The target is a CHAT domain-containing protein from an unclassified Cyanobium.

Target sequence: MFGLQRALSVAGARTTLLSLWKVDDAATAYFMQRYYTLLQQGKGRMEALLAVQQEFRTDPPRKEWSDYRFWAAWQLVGDSGPIPSR

Starting minibinder sequence: MKKVMLMFYRRKKGRIERGQEIVSEKEAEKRIKELKKKGYKVISFPLIENSPVKLPDFVVINNDDDDGVQFIFTFPN

This is the structural model for those sequences.
């Protein structure tokens, strides 16, 4: 991922949410549904990430998704300051 | 009327094709089925009226495996 983050910085992205490894499509869709919902409710980018990861770890829709491989892949990189950002 | 964001992607001929659409809740199921028939994977979520948050851009990383994808979501400036 190191080269990818560099390329995104060149493209002007300030903050990115990325997966460190491939995650099952259904788990990805649910993770992103929750993440975007929390963001829309006003949670910060890091706060929302941690909350969804905690949900997967402790009470996911499917029991197997509590395995770290389904939730630990997501990483927020770059400026994760408060919303709205400049 | 409630709206739904659809973010979709597929690998075709070695390239990632992606898009996003906002549709009504009533149309979402039909549109998702159409996209899947064309080979797209779809991420969907309801849109919240008057949300204070700018939604991030959707970027898909080309990968070697169909078990999942690597994603990057970028927040606009």
């Amino acid at each position: 991922m190191f080269g990818l983050q560099r390329a995104l910085s060149v493209a002007g992205a300030r903050t990115t949410l990325l997966s460190l490894w491939k995650v099952d499509d259904a788990a990805t869709a649910y993770f992103m549904q929750r993440y975007y919902t929390l963001l829309q409710q006003g949670k910060g980018r890091m706060e929302a990430l941690l909350a969804v990861q905690q949900e997967f770890r402790t009470d996911p829709p499917r029991k197997e998704w509590s395995d770290y491989r389904f939730w630990a892949a997501w990483q927020l990189v770059g400026d994760s300051g408060p919303i709205p950002s400049r | 009327m409630k709206k739904v964001m659809l973010m979709f992607y597929r690998r075709k001929k070695g390239r990632i094709e992606r898009g996003q659409e906002i549709v009504s809740e009533k149309e979402a199921e039909k549109r998702i089925k159409e996209l899947k028939k064309k080979g797209y994977k779809v991420i969907s979520f309801p849109l919240i009226e008057n949300s204070p948050v700018k939604l991030p851009d959707f970027v898909v990383i080309n990968n070697d495996d169909d078990d999942g994808v690597q994603f990057i979501f970028t927040f606009p400036n």

All structures and outcomes here were computed, and none has been tested by experiment.

The first trial changed the binder's isoleucine 48 to threonine and phenylalanine 71 to methionine. Ile48 lay against target Gln40, while Phe71 touched target Thr28 and Trp74. Predicted affinity was about the same, so the starting design stayed. Both positions kept their backbone hydrogen bonds, to target Gln40 and Ser19 respectively, which may have offset methionine's loss of contact with Thr28.

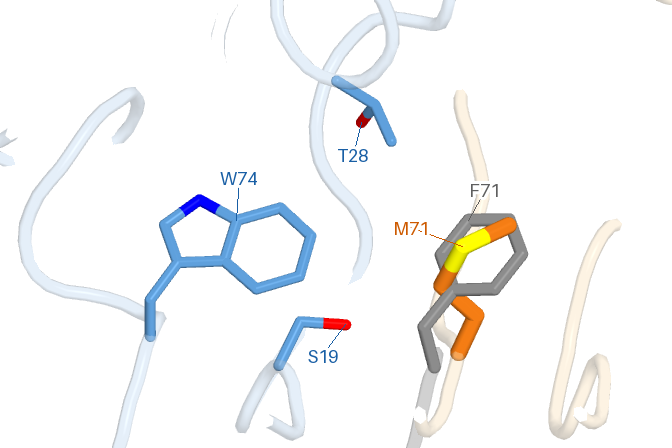
Phenylalanine 71 to methionine, with the old side chain gray, the new one orange, and target Ser19, Thr28 and Trp74 blue. Throughout, dashed lines are the polar contacts of just the one model drawn; the description keeps to bonds found in a majority of the models.

The second trial changed threonine 74 to serine, at a strand position that only grazed target Thr15 and Thr16. The variant was expected to be a stronger binder and became the best design so far. Serine grazed the same residues, and binder Tyr9 and Gln70 lost hydrogen bonds to the target, so the contacts did not explain the gain.

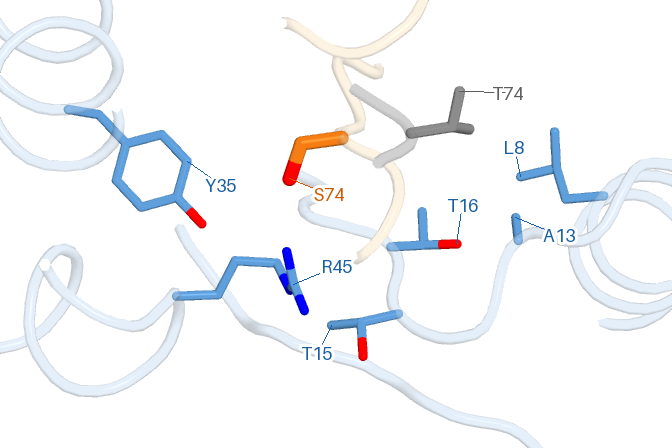
Threonine 74 to serine, near target Thr15 and Thr16.

The third trial changed isoleucine 61 to leucine, phenylalanine 73 to leucine and proline 76 to lysine. Ile61 touched target Leu4, Phe73 paired its backbone with target Leu17, and Pro76 brushed target Arg14 and Arg45. Predicted affinity increased, and all three were carried forward. Leu73 kept the pairing and nestled among target Leu17, Met32, Tyr35 and Tyr36, while Leu61 met target Ala7 and Lys76 made little contact. Binder Pro56 also gained a backbone hydrogen bond to target Tyr36. Leucine may have fitted the hydrophobic pocket better than a rigid ring, though its effect was not isolated.

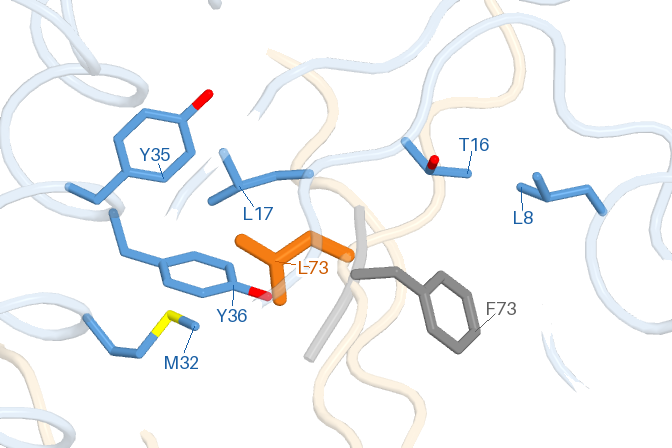
Phenylalanine 73 to leucine, among target Leu17, Met32, Tyr35 and Tyr36.

In the fourth trial, methionine 7 went to leucine, valine 59 to lysine and valine 69 to glutamate. Met7 rested on target Tyr36, and neither valine had a lasting target contact. This combination was predicted to bind better and became the best design so far. Leu7 still touched Tyr36, and Lys59 stayed clear of the target. Glu69 formed a salt bridge with target Lys22, a plausible contribution despite the like charge of target Asp25 nearby.

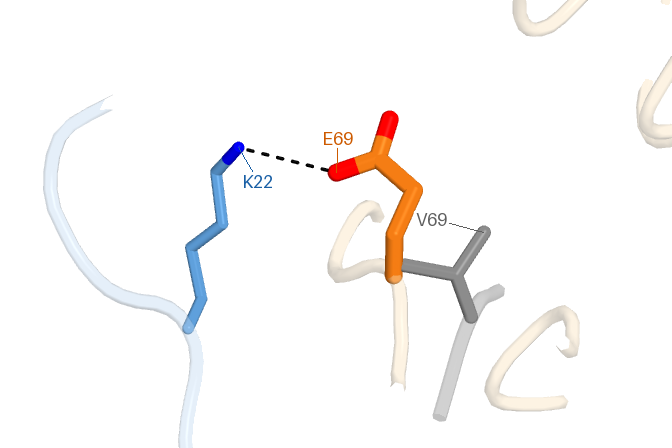
Valine 69 to glutamate, beside target Lys22.

The fifth trial changed glutamine 20 to arginine, on a strand away from the interface. The predicted effect was neutral, and the change was not kept. Arginine made no steady target contact either.

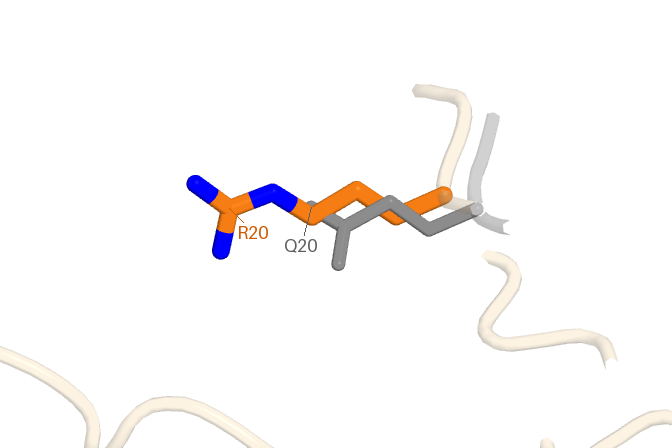
Glutamine 20 to arginine, with no target residue close enough to draw.

The sixth trial changed leucine 7 to methionine, serine 24 to aspartate and leucine 73 to phenylalanine. Leu7 touched target Tyr36, Ser24 was off the interface, and Leu73 filled its pocket. The variant was expected to be a weaker binder and was dropped. Phe73 touched target Met32 and Trp74 but no longer packed against Leu17, Tyr35 or Tyr36, and binder Pro56 lost its hydrogen bond to Tyr36. This again suggested that leucine suited the pocket better, although the other changes could have contributed.

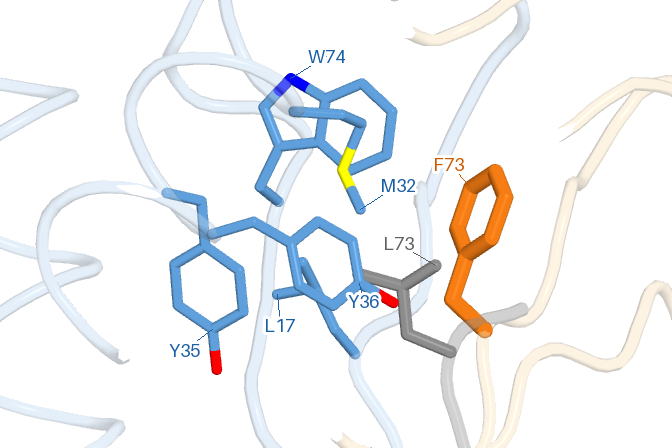
Leucine 73 to phenylalanine, with target Leu17, Met32, Tyr35, Tyr36 and Trp74.

The seventh trial changed phenylalanine 45 to threonine, asparagine 63 to phenylalanine and phenylalanine 75 to leucine. Phe45 lay against target Gln33 and Tyr36, Asn63 skimmed target Met1, and Phe75 touched target Thr15, Tyr35, Leu39 and Arg45. By the model, the variant was far less likely to bind, and it was discarded. It could not be placed reliably on the target, perhaps because two broad aromatic contacts were removed at once.

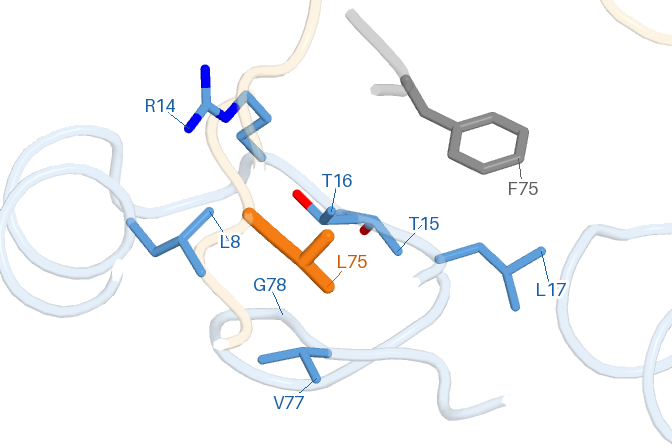
Phenylalanine 75 to leucine, laid onto the earlier pose near target Arg14, Thr15, Thr16 and Leu17.

The eighth trial changed aspartate 57 to glutamate, where the binder just brushed target Tyr36. Predicted affinity held steady, and aspartate was retained. Glutamate offered the same charge and the same marginal contact.

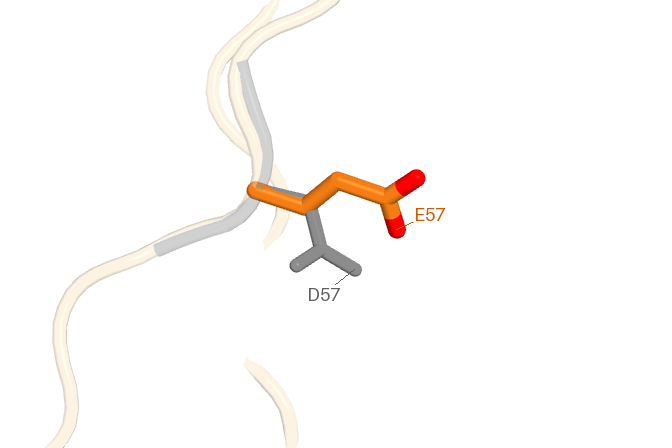
Aspartate 57 to glutamate, with no target residue close enough to draw.

The ninth trial changed only phenylalanine 45 to alanine, removing the ring that covered target Gln33 and Tyr36. Predicted affinity decreased sharply, and the change was rejected. No dependable binding arrangement emerged. Alanine's methyl group probably could not span that stretch of the target's helix, and this time the loss could be assigned to position 45 alone.

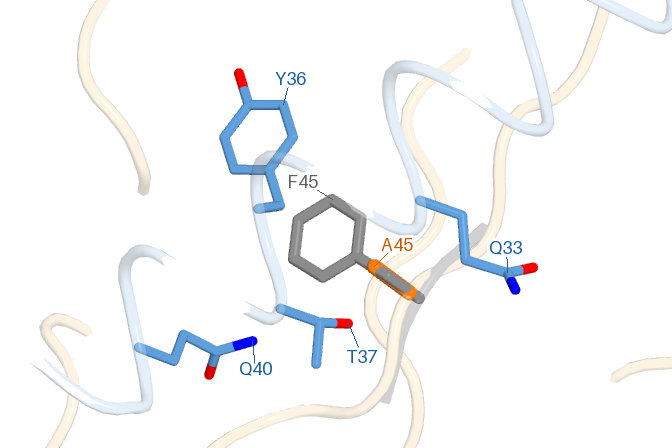
Phenylalanine 45 to alanine, laid onto the earlier pose near target Gln33, Tyr36, Thr37 and Gln40.

The tenth trial changed isoleucine 48 to glutamine, phenylalanine 58 to isoleucine and leucine 61 to isoleucine. Ile48 held target Gln40, Phe58 grazed target Tyr36, and Leu61 by now had no steady target contact. The predicted effect was negative, so none was kept. Positions 48 and 58 preserved their contacts and Ile61 reached target Leu4, leaving the decline unexplained.

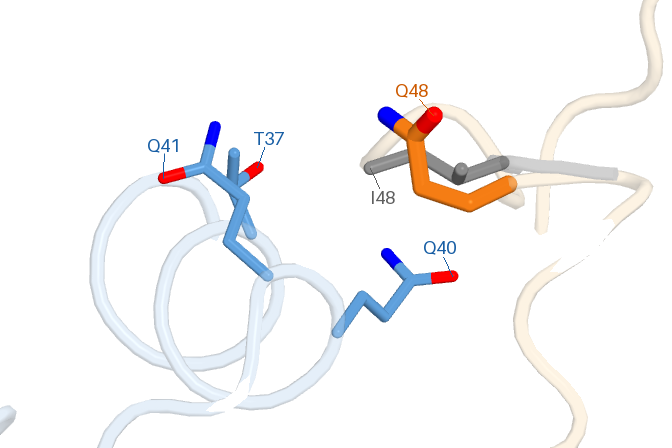
Isoleucine 48 to glutamine, beside target Thr37, Gln40 and Gln41.

In the eleventh trial, tyrosine 9 went to aspartate, isoleucine 43 to valine and glycine 68 to phenylalanine. Tyr9 lightly touched target Asp25, Ile43 sat on target Ala29 and Met32, and Gly68 had no lasting contact. The variant was predicted to bind far worse and was set aside. Its position on the target was uncertain. Repulsion from Asp25, thinner hydrophobic packing or the loss of glycine's flexibility could each have played a part.

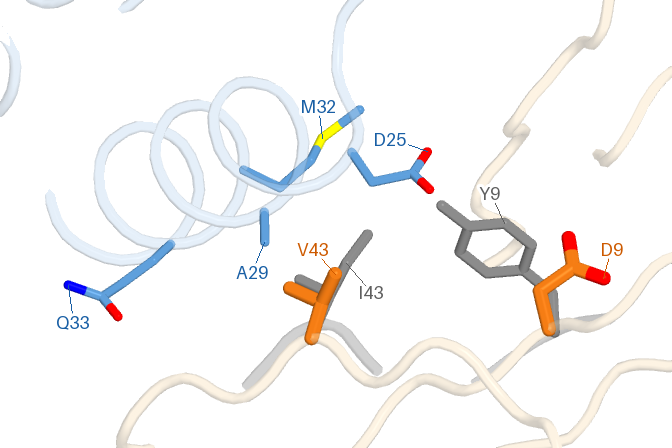
Isoleucine 43 to valine and tyrosine 9 to aspartate, laid onto the earlier pose near target Asp25, Ala29 and Met32.

The twelfth trial changed lysine 41 to histidine and valine 53 to leucine. Lys41 formed a salt bridge with target Asp25, close to target Lys22, and Val53 rested on target Leu39. The pair gave a large decrease in predicted affinity and was not kept. His41, probably uncharged, made a hydrogen bond in place of the salt bridge, and Leu53 scarcely reached Leu39. Either loss might have been responsible.

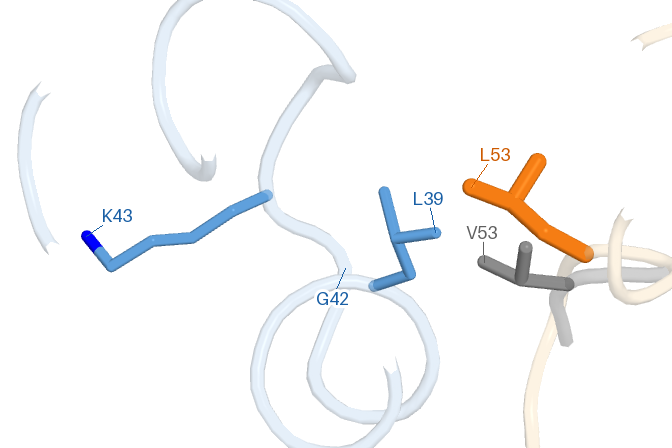
Valine 53 to leucine, near target Leu39, Gly42 and Lys43.

The thirteenth trial changed leucine 73 to serine, in the pocket formed by target Leu17, Met32, Tyr35 and Tyr36. This variant was expected to be a much weaker binder, and leucine stayed. No reliable complex was found. A small polar side chain likely left the pocket unfilled, suggesting that backbone pairing alone could not secure this strand.

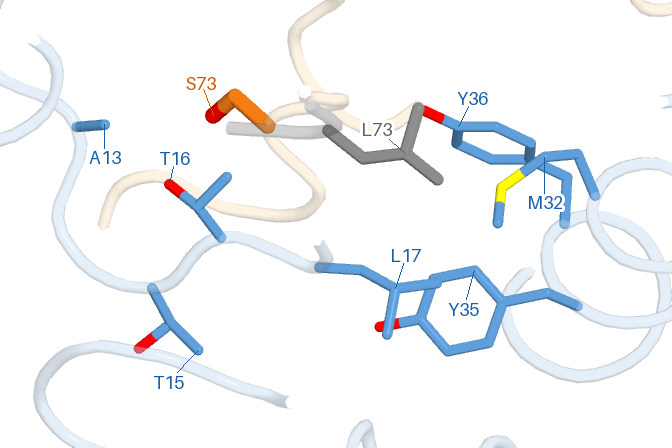
Leucine 73 to serine, with target Leu17, Met32, Tyr35 and Tyr36.

The fourteenth trial changed arginine 18 to glutamine and glutamate 34 to lysine, on a strand and a helix respectively, neither in steady contact with the target. The predicted effect was positive, making this the best design so far. The new residues also stayed off the interface, so any benefit was presumably indirect, perhaps through the binder's own fold.

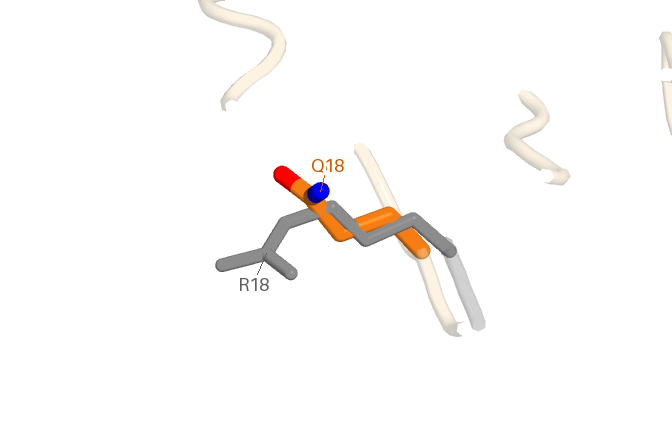
Arginine 18 to glutamine, with no target residue close enough to draw.

The fifteenth trial changed phenylalanine 45 to leucine, isoleucine 48 to glutamine and leucine 73 to glycine. Phe45 covered target Gln33 and Tyr36, Ile48 touched target Gln40 and Gln41, and Leu73 occupied its pocket. By the model, the variant was much less likely to bind, and it was dropped. It had no well-defined placement, consistent with the earlier losses from shrinking positions 45 and 73 separately.

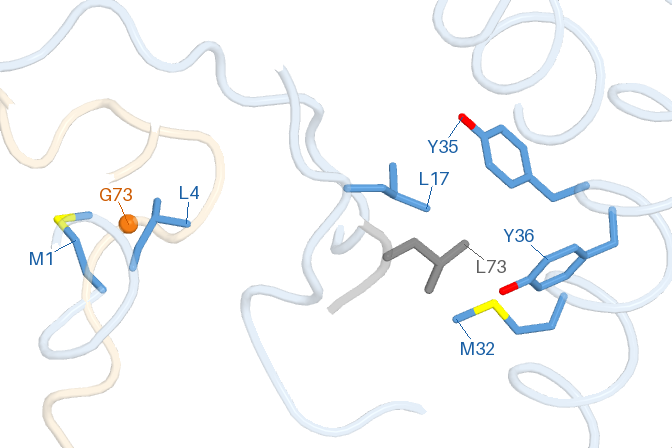
Leucine 73 to glycine, laid onto the earlier pose near target Leu17, Met32, Tyr35 and Tyr36.

The sixteenth trial changed isoleucine 48 to tyrosine, proline 56 to isoleucine and asparagine 77 to aspartate. Ile48 touched target Gln40 and Gln41, Pro56 lay against target Tyr36 and Leu39, and Asn77 brushed target Arg14 and Arg45. Predicted affinity fell steeply, and the changes were rejected. Tyr48 kept its contacts and Asp77 gained a salt bridge with Arg45, but the binder shifted. Ile56 now touched Arg14, with the backbone hydrogen bond to Tyr36 gone, hinting that proline had held the loop in shape.

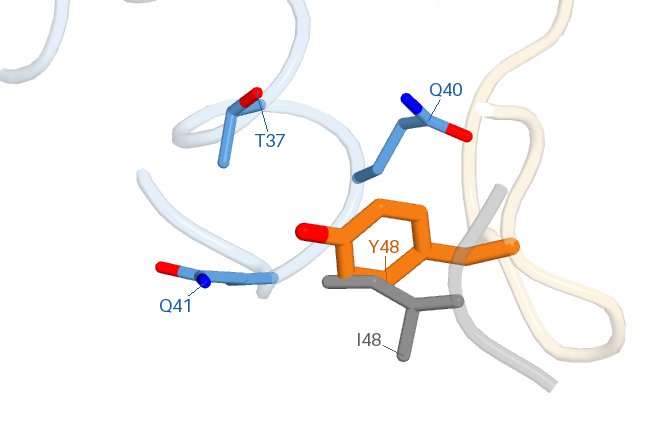
Isoleucine 48 to tyrosine, beside target Thr37, Gln40 and Gln41.

The seventeenth trial changed glycine 14 to aspartate and proline 56 to isoleucine. Gly14 sat in a loop off the interface, while Pro56 touched target Tyr36 and Leu39. The variant was predicted to bind much worse and was discarded. The binder shifted again, Ile56 moved to target Ala13, and binder Ser51 and Leu55 let go of target Gln40. The similar rearrangement in both trials pointed to their shared loss of proline, although that change was never tried alone.

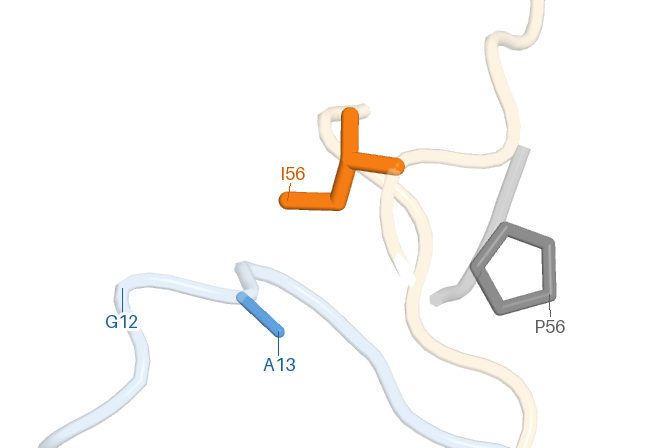
Proline 56 to isoleucine, with the old binder laid onto the new pose near target Gly12 and Ala13.

The eighteenth trial changed phenylalanine 45 to leucine, phenylalanine 58 to arginine and leucine 73 to lysine. Phe45 lay on target Gln33 and Tyr36, Phe58 skimmed target Met32 and Tyr36, and Leu73 filled the neighboring pocket. The predicted effect was strongly negative, and nothing was carried forward. The model could not settle on a complex, plausibly because a hydrophobic patch had lost rings and gained charges that are costly to bury.

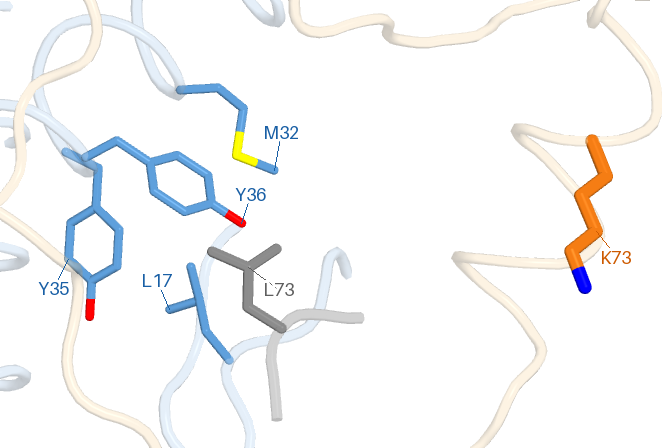
Leucine 73 to lysine, laid onto the earlier pose near target Leu17, Met32, Tyr35 and Tyr36.

The nineteenth trial changed lysine 41 to glutamate, valine 42 to phenylalanine and proline 46 to glycine. Lys41 paired with target Asp25, Val42 grazed target Ala29, and Pro46 made a backbone hydrogen bond to target Gln40. The variant was expected to be a far weaker binder and was not kept. No trustworthy arrangement was found. Glutamate may have repelled Asp25, though the added bulk at 42 or flexibility at 46 could also have mattered.

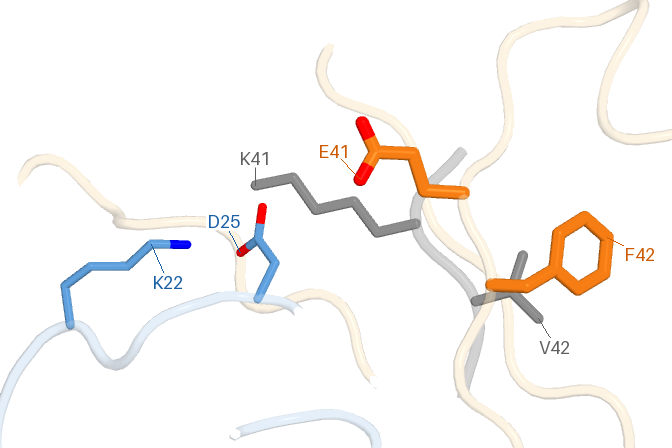
Lysine 41 to glutamate and valine 42 to phenylalanine, laid onto the earlier pose near target Lys22 and Asp25.

The best design overall came from the fourteenth trial. It had a confidently modelled interface and was predicted to bind far better than the starting design.

Final sequence: MKKVMLLFYRRKKGRIEQGQEIVSEKEAEKRIKKLKKKGYKVISFPLIENSPVKLPDFKVLNNDDDDGEQFILSFKN

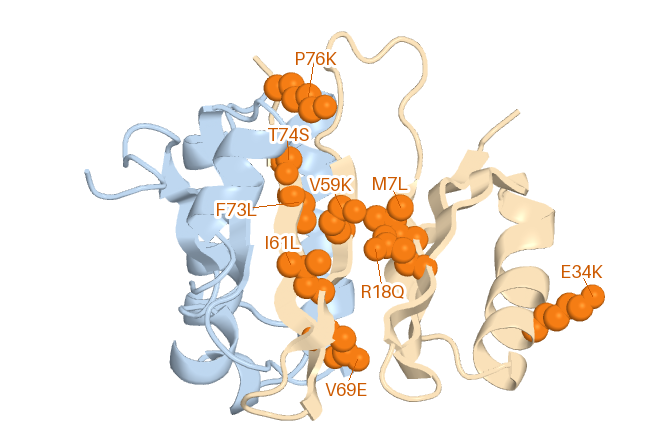
The final complex, with the target pale blue, the binder pale orange and side chains that differ from the start as orange spheres.

For this target, the predictions favored a binder strand whose residues 71, 73 and 75 paired backbones with target Ser19, Leu17 and Thr15. The preferred design carried phenylalanines at 71 and 75 and a leucine between them, filling the pocket of target Leu17, Met32, Tyr35 and Tyr36, with serine preferred over threonine at 74. Against the target's helix, the predictions favored a large ring at binder position 45. They also supported keeping hydrophobic Ile43 on target Ala29 and Met32, the backbone hydrogen bonds from binder residues 46 and 48 to target Gln40, and Pro56 beside target Tyr36 and Leu39. At the edge, they favored opposite charges, with binder Lys41 facing target Asp25 and binder Glu69 facing target Lys22.

The clearest things to avoid were a small side chain at 45 and a small polar one at 73, each of which sharply lowered predicted affinity on its own. Burying a charge at 73, removing the positive charge at 41 and replacing Pro56 also looked unfavorable, though that evidence came only from combined changes.